# Designing an antibody Fv against a cyanobacterial toxin

Our target is a toxin from Cyanophyceae, possibly a single domain of it: MQGYWLSEQAELDYREILAFTLEQWGVDQFNQYADLLENTFDRLVEMPALGSRRDDIKPGFYRYRVGQHYIFYRIAEETVQIARILHIRRNATATFFEGLRF

Our starting Fv, numbered sequentially along each chain: VH: QVQLQQSGAELVKPGASVKLSCKASGYKFKAFFIQWVKQRPGQGLEWIGEIRPGNGSTNYNQKFKGKATLTVDTSSSTAYMQLSSLTSEDSAVYYCANKLSYIAYWGQGTTLTVSS VL: DVVMTQTPLSLPVSLGDQASISCRSSQSLLDEYGKTYLHWYLQKPGQSPKLLIYKVSKRFSGVPDRFSGSGSGTDFTLKISRVEAEDLGVYFCSQDTESPITFGGGTKLEIK

Folding the sequences together gives this model.
């Protein structure tokens, strides 16, 4: 893959997750979780098929677990396009993926 | 501890350019957007723009397009703002700050004085 | 741009008084995801601004519980239940629901 790209919504998801981590757990945990997320994005670029298919949510979408979150992504134009990053307890329905902007 | 350390006060002549720096420490530099804010007495706080450290992409307040240029050096965890074609209206304190979903931490500010 | 209007511009108080600062936006700050990015900062004399309250009502780390935020839509309030000397300075509201980020004009909390 040529790399990864976060949607506008995924960028907001990423920032909200890290803000929560910083406030609840402090800077060391924030740093560790930020690294975990970025390393996982890199892994998906190397091996895009690691995620499970979730065509039930949106055709062509995959889901991959990282820590307490799922990364939802698709593969387009040799790029991993990260659509959303949602907590594992969130009930992810098709409406979470409407109006995505990359 | 999260810290944003800004460069020292500047005294410059009208028409010149200046480059202000903001060195981050104590956190993952790429995880925050870097913000720049202008403060003049009686004018309050004005958002200049932001830069995403990971790829260098910028978003400017339209008022400051052409005036301000934001850059980063991720290897030194340092953000920069260049101000061009300086006038007395550019005399202010300039802050860098970091933002996740809100501006969380501010630098100490750099006083810029534009005087002939 | 979203205009942020603070009242009052100056708020003289005695120590121990309750203080209330209003912030009004020119349009709703509720975004399409149900989030409201309205924040409060305190700038003490000679210092940079410091975050007090984020997303309307959430206290930032280390902020005393005498500070509280409330409001919705276009109308927001910061309250200080018992003013202490360390609370004196200029309070700013800010929105970043819409680009550009905009700030209120400030409210100076000062001793009578």
């Amino acid at each position: 893959m040529q790399g990864y790209w976060l949607s506008e919504q995924a960028e907001l998801d990423y920032r909200e997750i890290l803000a929560f981590t910083l406030e609840q757990w402090g800077v060391d945990q924030f740093n560790q979780y930020a690294d975990l997320l970025e390393n996982t994005f890199d892994r998906l670029v190397e091996m895009p098929a690691l995620g499970s298919r979730r065509d039930d949510i949106k055709p062509g979408f995959y889901r991959y677990r990282v820590g307490q979150h799922y990364i939802f992504y698709r593969i387009a134009e040799e790029t991993v396009q990260i659509a959303r990053i949602l907590h594992i307890r969130r009930n992810a329905t098709a409406t979470f993926f409407e109006g995505l902007r990359f | 501890q999260v810290q944003l350390q800004q460069s020292g006060a500047e005294l410059v002549k009208p028409g010149a350019s200046v480059k202000l720096s903001c060195k981050a420490s104590g956190y993952k530099f790429k995880a925050f957007f870097i913000q720049w804010v202008k403060q003049r007495p009686g004018q309050g706080l004005e958002w200049i723009g932001e830069i995403r450290p990971g790829n260098g992409s910028t978003n400017y307040n339209q008022k400051f397009k052409g005036k301000a240029t934001l850059t980063v050096d991720t290897s030194s965890s340092t953000a920069y703002m260049q101000l061009s074609s300086l006038t007395s209206e550019d005399s202010a304190v300039y802050y860098c700050a970091n933002k996740l979903s809100y501006i969380a931490y501010w630098g100490q500010g750099t006083t810029l004085t534009v005087s002939s | 741009d979203v205009v942020m209007t603070q009242t009052p511009l100056s708020l003289p108080v005695s120590l121990g008084d309750q203080a209330s600062i209003s912030c009004r936006s020119s349009q709703s700050l509720l975004d399409e995801y149900g989030k409201t990015y309205l924040h409060w900062y305190l700038q003490k004399p000679g210092q940079s601004p410091k975050l007090l309250i984020y997303k309307v009502s959430k206290r930032f780390s280390g902020v005393p519980d005498r500070f509280s935020g409330s409001g919705s839509g276009t109308d927001f309030t910061l309250k200080i239940s018992r003013v202490e000397a360390e609370d004196l300075g200029v309070y700013f509201c800010s929105q970043d629901t819409e680009s550009p980020i905009t700030f209120g004009g400030g409210t100076k909390l000062e001793i009578k």

Every structure and outcome we discuss comes from a model's prediction, and none from an experiment.

## The heavy-chain loops and their light-chain neighbors

Carrying heavy-chain A31L and G54A, the first mutant is predicted to bind far better than the starting design. In CDR-H1, A31 touches only the target's F30. Leucine keeps that contact, reaches Y14, and hydrogen-bonds to R15 through the backbone. Position 54, in CDR-H2, has no stable contact either way. A larger hydrophobe against target aromatics is the likely explanation, though the substitutions come together. This mutant becomes our working design.

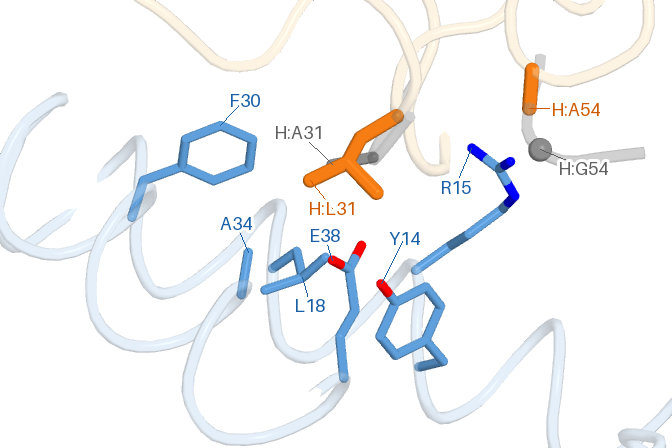
Heavy-chain A31L and G54A with target Y14, R15 and F30; in close-ups, old side chains are gray, new ones orange and target residues blue. Here and below, any dashes link polar atoms that lie close in one sampled model; the text counts only contacts that most of the models share.

Applied to the working design, heavy-chain G26Y and F32Y are predicted to be roughly neutral. G26 grazes the target's V27 and N31, and tyrosine finds no lasting partner there. F32 rests against target L22 and F30, while Y32 keeps only F30. The added polar aromatics bring no evident benefit, so we keep neither.

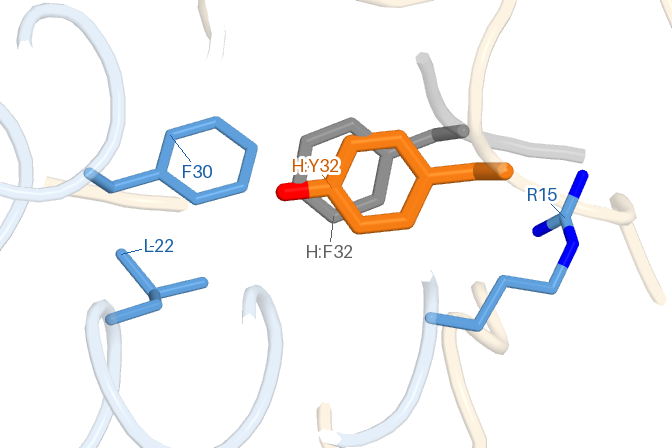
Heavy-chain F32Y with target R15, L22 and F30.

If we make heavy-chain L31N and light-chain K55R, the Fv is expected to bind far worse. L31 lies against the target's Y14 and F30, and K55, in CDR-L2, forms a salt bridge with E16. The mutant cannot be placed reliably, so we have no new contacts to inspect. Arginine preserves the charge whereas asparagine gives up a hydrophobic side chain, making L31N the likelier culprit.

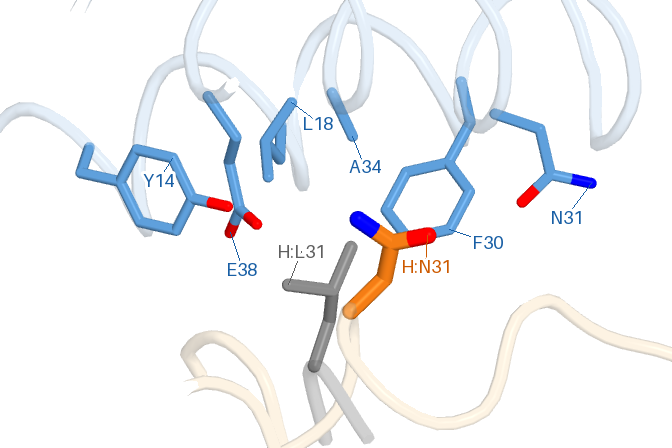
Heavy-chain L31N with target Y14, L18 and F30.

Carrying heavy-chain S101Q and light-chain E32Q, the Fv is predicted to bind worse. In CDR-H3, glutamine touches the target's R15 as well as serine's partner E16, but heavy-chain Y102 and Y105 lose their packing on A19 and L22. In CDR-L1, neutralizing E32 relieves a like-charge approach to target E8 but sacrifices a salt bridge with R101. Either crowding or the lost bridge could be responsible.

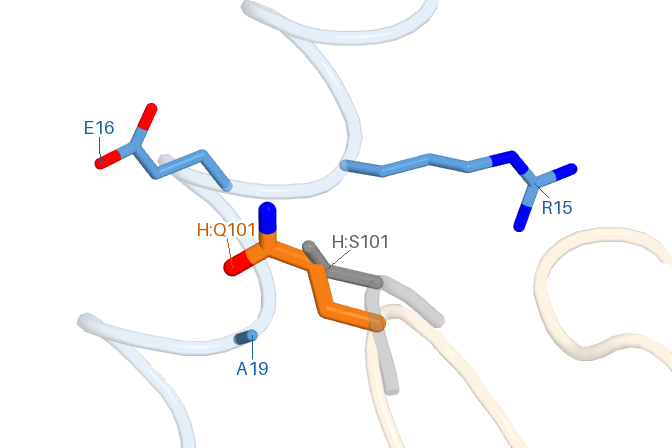
Heavy-chain S101Q with target R15, E16 and A19.

Heavy-chain I103L, applied to the working design, strongly disfavors predicted binding. This CDR-H3 isoleucine has no consistent target contact here, and the leucine mutant yields no trustworthy pose. The contacts offer no explanation; perhaps isoleucine's branching near the backbone helps shape the loop.

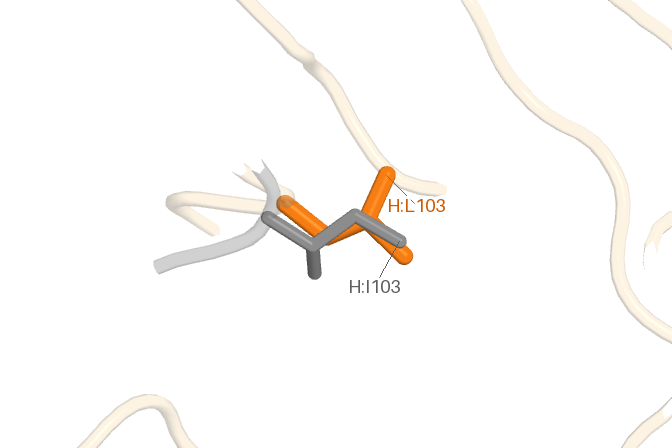
Heavy-chain I103L, with no target residue near enough to draw.

If we make heavy-chain Y27M and light-chain E98H, the Fv is expected to bind better. Tyrosine and methionine alike only brush the target's V27, F30 and N31, and position 98, in CDR-L3, has no stable contact before or after. Removing a negative charge might suit this glutamate-rich site, but the contacts explain neither substitution. Both enter the working design.

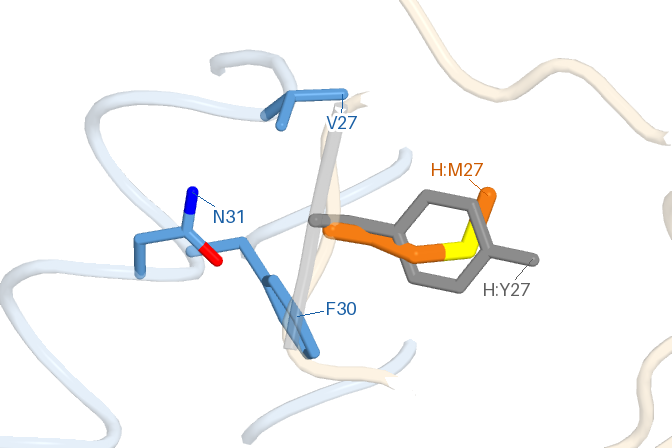
Heavy-chain Y27M with target V27, F30 and N31.

Carrying heavy-chain I103L on this new background, the Fv is predicted to bind worse. Neither side chain holds a target contact, yet light-chain Y33 loses a hydrogen bond to the target's E8. Two backgrounds now favor isoleucine, presumably through an indirect effect on structure.

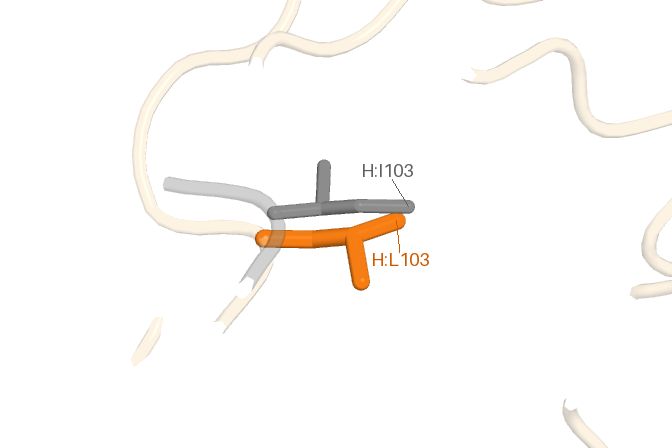
Heavy-chain I103L on the updated background, with no target residue in drawing range.

## CDR-H3 and CDR-L1 along the target helices

Applied to the working design, heavy-chain L100N and light-chain F60L sharply disfavor predicted binding. L100 nestles among the target's L18, A19 and F30, with a backbone hydrogen bond to R15, while F60 leans on E23. The mutant has no dependable pose. A polar amide probably suits that hydrophobic patch poorly, though losing the F60 ring may contribute.

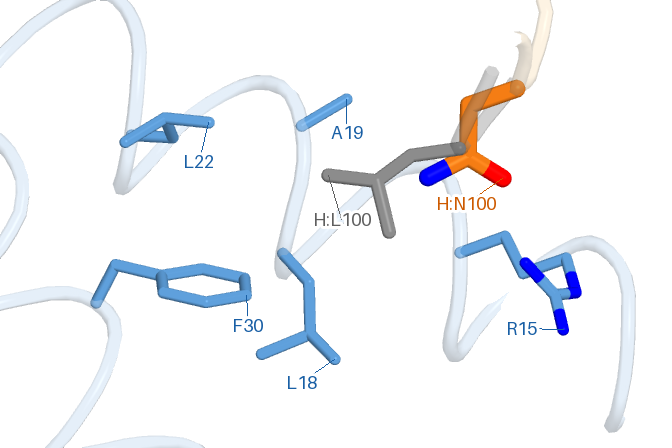
Heavy-chain L100N, laid onto the earlier design's pose, with target L18, A19 and F30.

If we make heavy-chain L100F and light-chain Y33D, the Fv is expected to bind far worse. Phenylalanine retains leucine's contacts and adds packing on the target's R15 and L22, but heavy-chain V2 and F32 lose hold of L22. Aspartate, meanwhile, abandons Y33's hydrogen bond to target E8 and its packing on Q9 and L12, and brings negative charge to an acidic region. Either substitution could be costly, and extra contacts at one position clearly guarantee nothing.

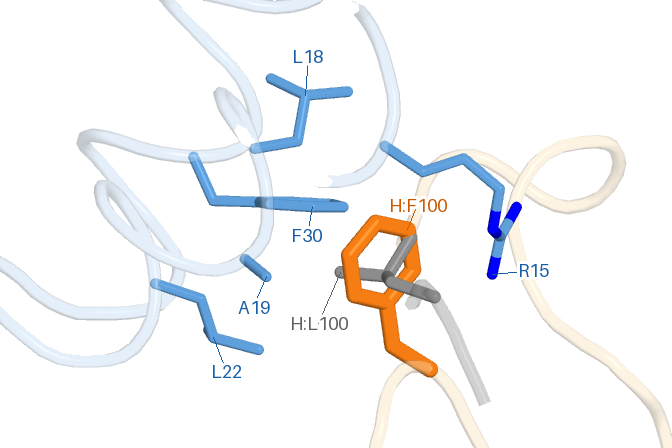
Heavy-chain L100F with target R15, L18, A19, L22 and F30.

Carrying heavy-chain Y105W, the Fv is predicted to bind far worse. Both rings sit against the target's L22, so the contacts do not account for the drop. The larger indole may fit poorly at the base of CDR-H3.

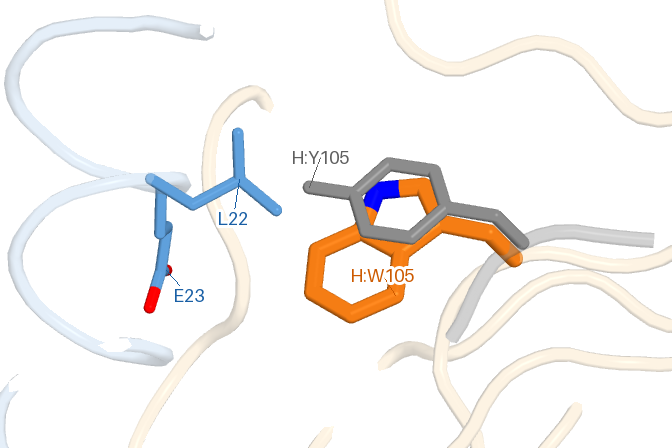
Heavy-chain Y105W with target L22 and E23.

Applied alone, heavy-chain L100A strongly disfavors predicted binding. Alanine removes most of the side chain that meets the target's L18, A19 and F30, and no reliable pose emerges. This isolates position 100 and suggests that leucine is an anchor, consistent with the asparagine and phenylalanine mutants.

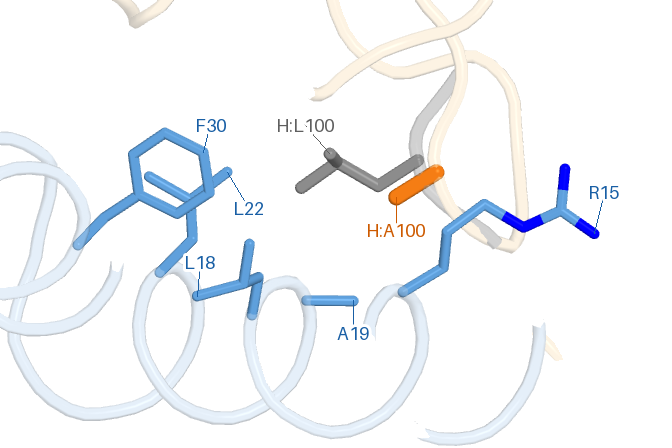
Heavy-chain L100A with target L18, A19 and F30.

If we make light-chain Y33V, the Fv is expected to bind far worse. Tyrosine hydrogen-bonds to the target's E8 and packs against Q9 and L12, while valine maintains none of this. As with aspartate, a short side chain seems unable to span the gap.

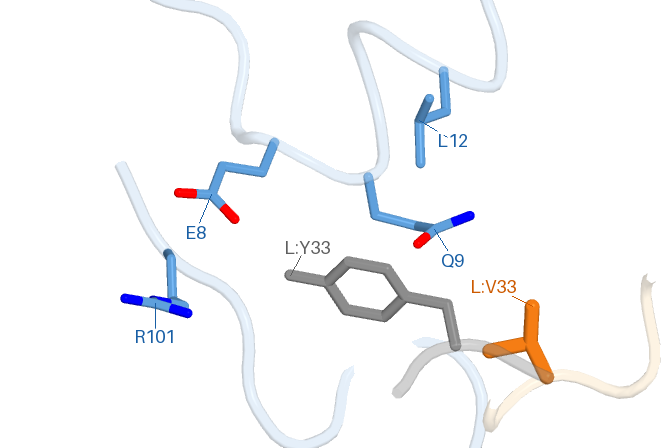
Light-chain Y33V with target E8, Q9 and L12.

Carrying light-chain K35T, the Fv is predicted to bind about as well as the working design. Threonine gives up lysine's salt bridge to the target's E16 and finds no replacement. Light-chain K55 also pairs with E16, which may make this bridge dispensable. We leave K35 in place.

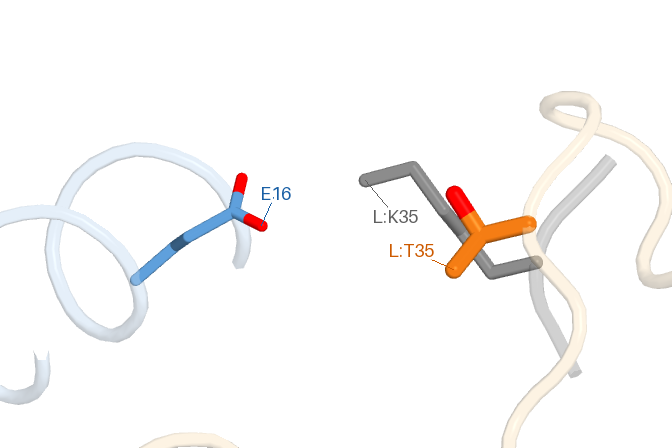
Light-chain K35T with target E16.

Applied to the working design, heavy-chain A104M favors predicted binding. Neither residue makes a stable target contact, but heavy-chain M27 now settles against the target's V27 and F30, and L100 adds packing on R15. Some contacts disappear, including heavy-chain R52's salt bridge with target E11. Methionine may act from behind the interface, adjusting how the loops sit. We carry it forward.

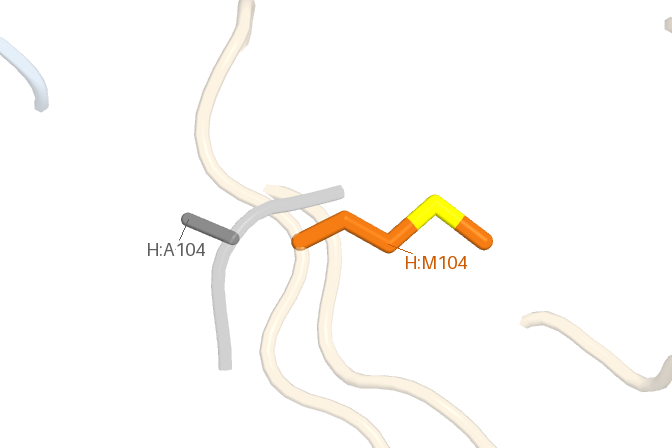
Heavy-chain A104M, with no target residue close enough to show.

## Around the target's E16, E23 and neighboring helix faces

If we make light-chain Y54D, the Fv is expected to bind worse. This framework tyrosine hydrogen-bonds to the target's E23, and aspartate loses the contact. A short, negative side chain is plausibly a poor partner for glutamate. Heavy-chain R52 regains its bridge to target E11, without rescuing the mutant.

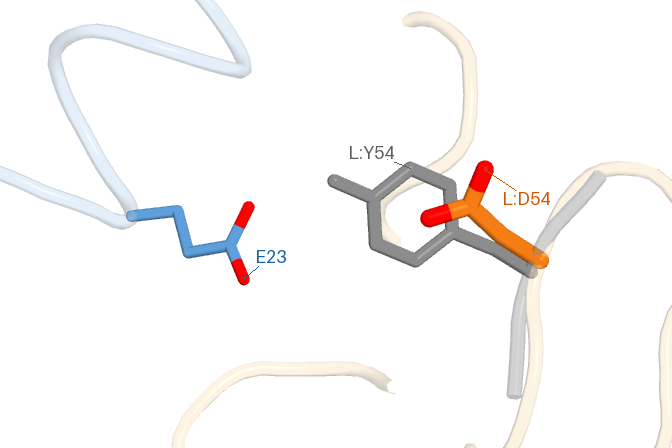
Light-chain Y54D with target E23.

Carrying heavy-chain M27Y and S101L, the Fv is predicted to bind far worse. M27 packs against the target's L22, V27 and F30, whereas the restored tyrosine only skims the surface. L101 touches target R15 and E16 as serine does, but E16 loses its contacts with heavy-chain Y102 and light-chain K55. Both mutants that enlarge S101 disturb neighboring contacts, hinting at limited room, although neither changes it alone.

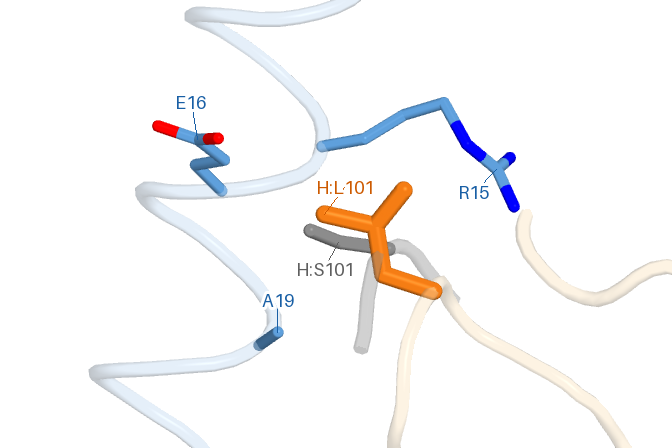
Heavy-chain S101L with target R15, E16 and A19.

Applied to the working design, heavy-chain F33W and light-chain Y33K disfavor predicted binding. Tryptophan lies against the target's R15 just as phenylalanine does. Lysine reaches target Q9 but loses tyrosine's contact with L12, and light-chain K35 loses its bridge to E16. Given the valine mutant, losing the tyrosine ring is a plausible cause, though F33W may share the blame.

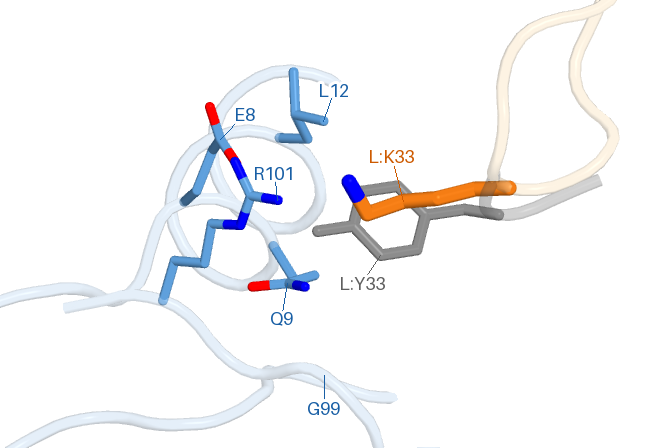
Light-chain Y33K with target E8, Q9 and L12.

If we make light-chain K55N, the Fv is expected to bind about equally well. The salt bridge to the target's E16 dwindles to a glancing contact. Mirroring K35T, this suggests that either lysine can be spared while the other remains. We retain K55.

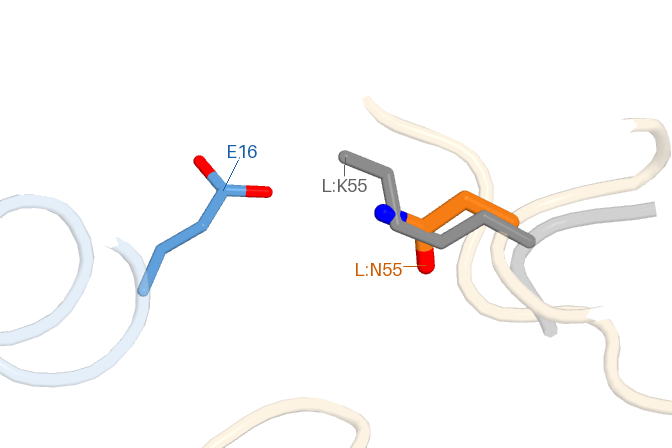
Light-chain K55N with target E16.

## What this target wants

The best design carries heavy-chain Y27M, A31L, G54A and A104M, plus light-chain E98H. Its modelled interface is confident, and it is predicted to bind far better than the starting design.

Its sequence is: VH: QVQLQQSGAELVKPGASVKLSCKASGMKFKLFFIQWVKQRPGQGLEWIGEIRPANGSTNYNQKFKGKATLTVDTSSSTAYMQLSSLTSEDSAVYYCANKLSYIMYWGQGTTLTVSS VL: DVVMTQTPLSLPVSLGDQASISCRSSQSLLDEYGKTYLHWYLQKPGQSPKLLIYKVSKRFSGVPDRFSGSGSGTDFTLKISRVEAEDLGVYFCSQDTHSPITFGGGTKLEIK

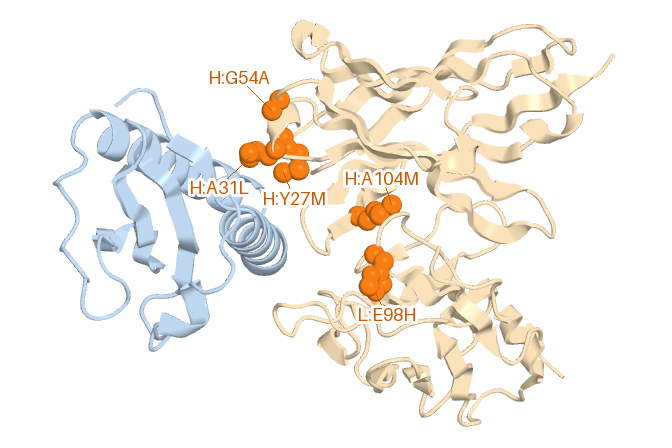
The whole final complex, with the target pale blue, the binder pale orange, and side chains that differ from the start as orange spheres.

The predictions favor a hydrophobic core over the target's Y14, L18, A19, L22 and F30. Heavy-chain L100 has the clearest support. Around it, the favored set is L31 against target Y14 and F30, M27 against V27 and F30, and Y105 against L22, though positions 27 and 31 only change alongside others. Within heavy-chain CDR-H3, the predictions also prefer isoleucine at 103, which ends up against target A19 and L22, methionine at 104, and probably a small residue at 101.

At the acidic edges, they favor tyrosines, which offer both reach and a hydroxyl: light-chain Y33 near the target's E8, Q9 and L12, and light-chain Y54 at E23. The individual salt bridges from light-chain K35 and K55 to target E16 appear to matter less.

For predicted binding, then, avoid shrinking heavy-chain L100, putting polar residues at heavy-chain 31 or 100, enlarging heavy-chain Y105, or replacing those light-chain tyrosines with short or acidic side chains.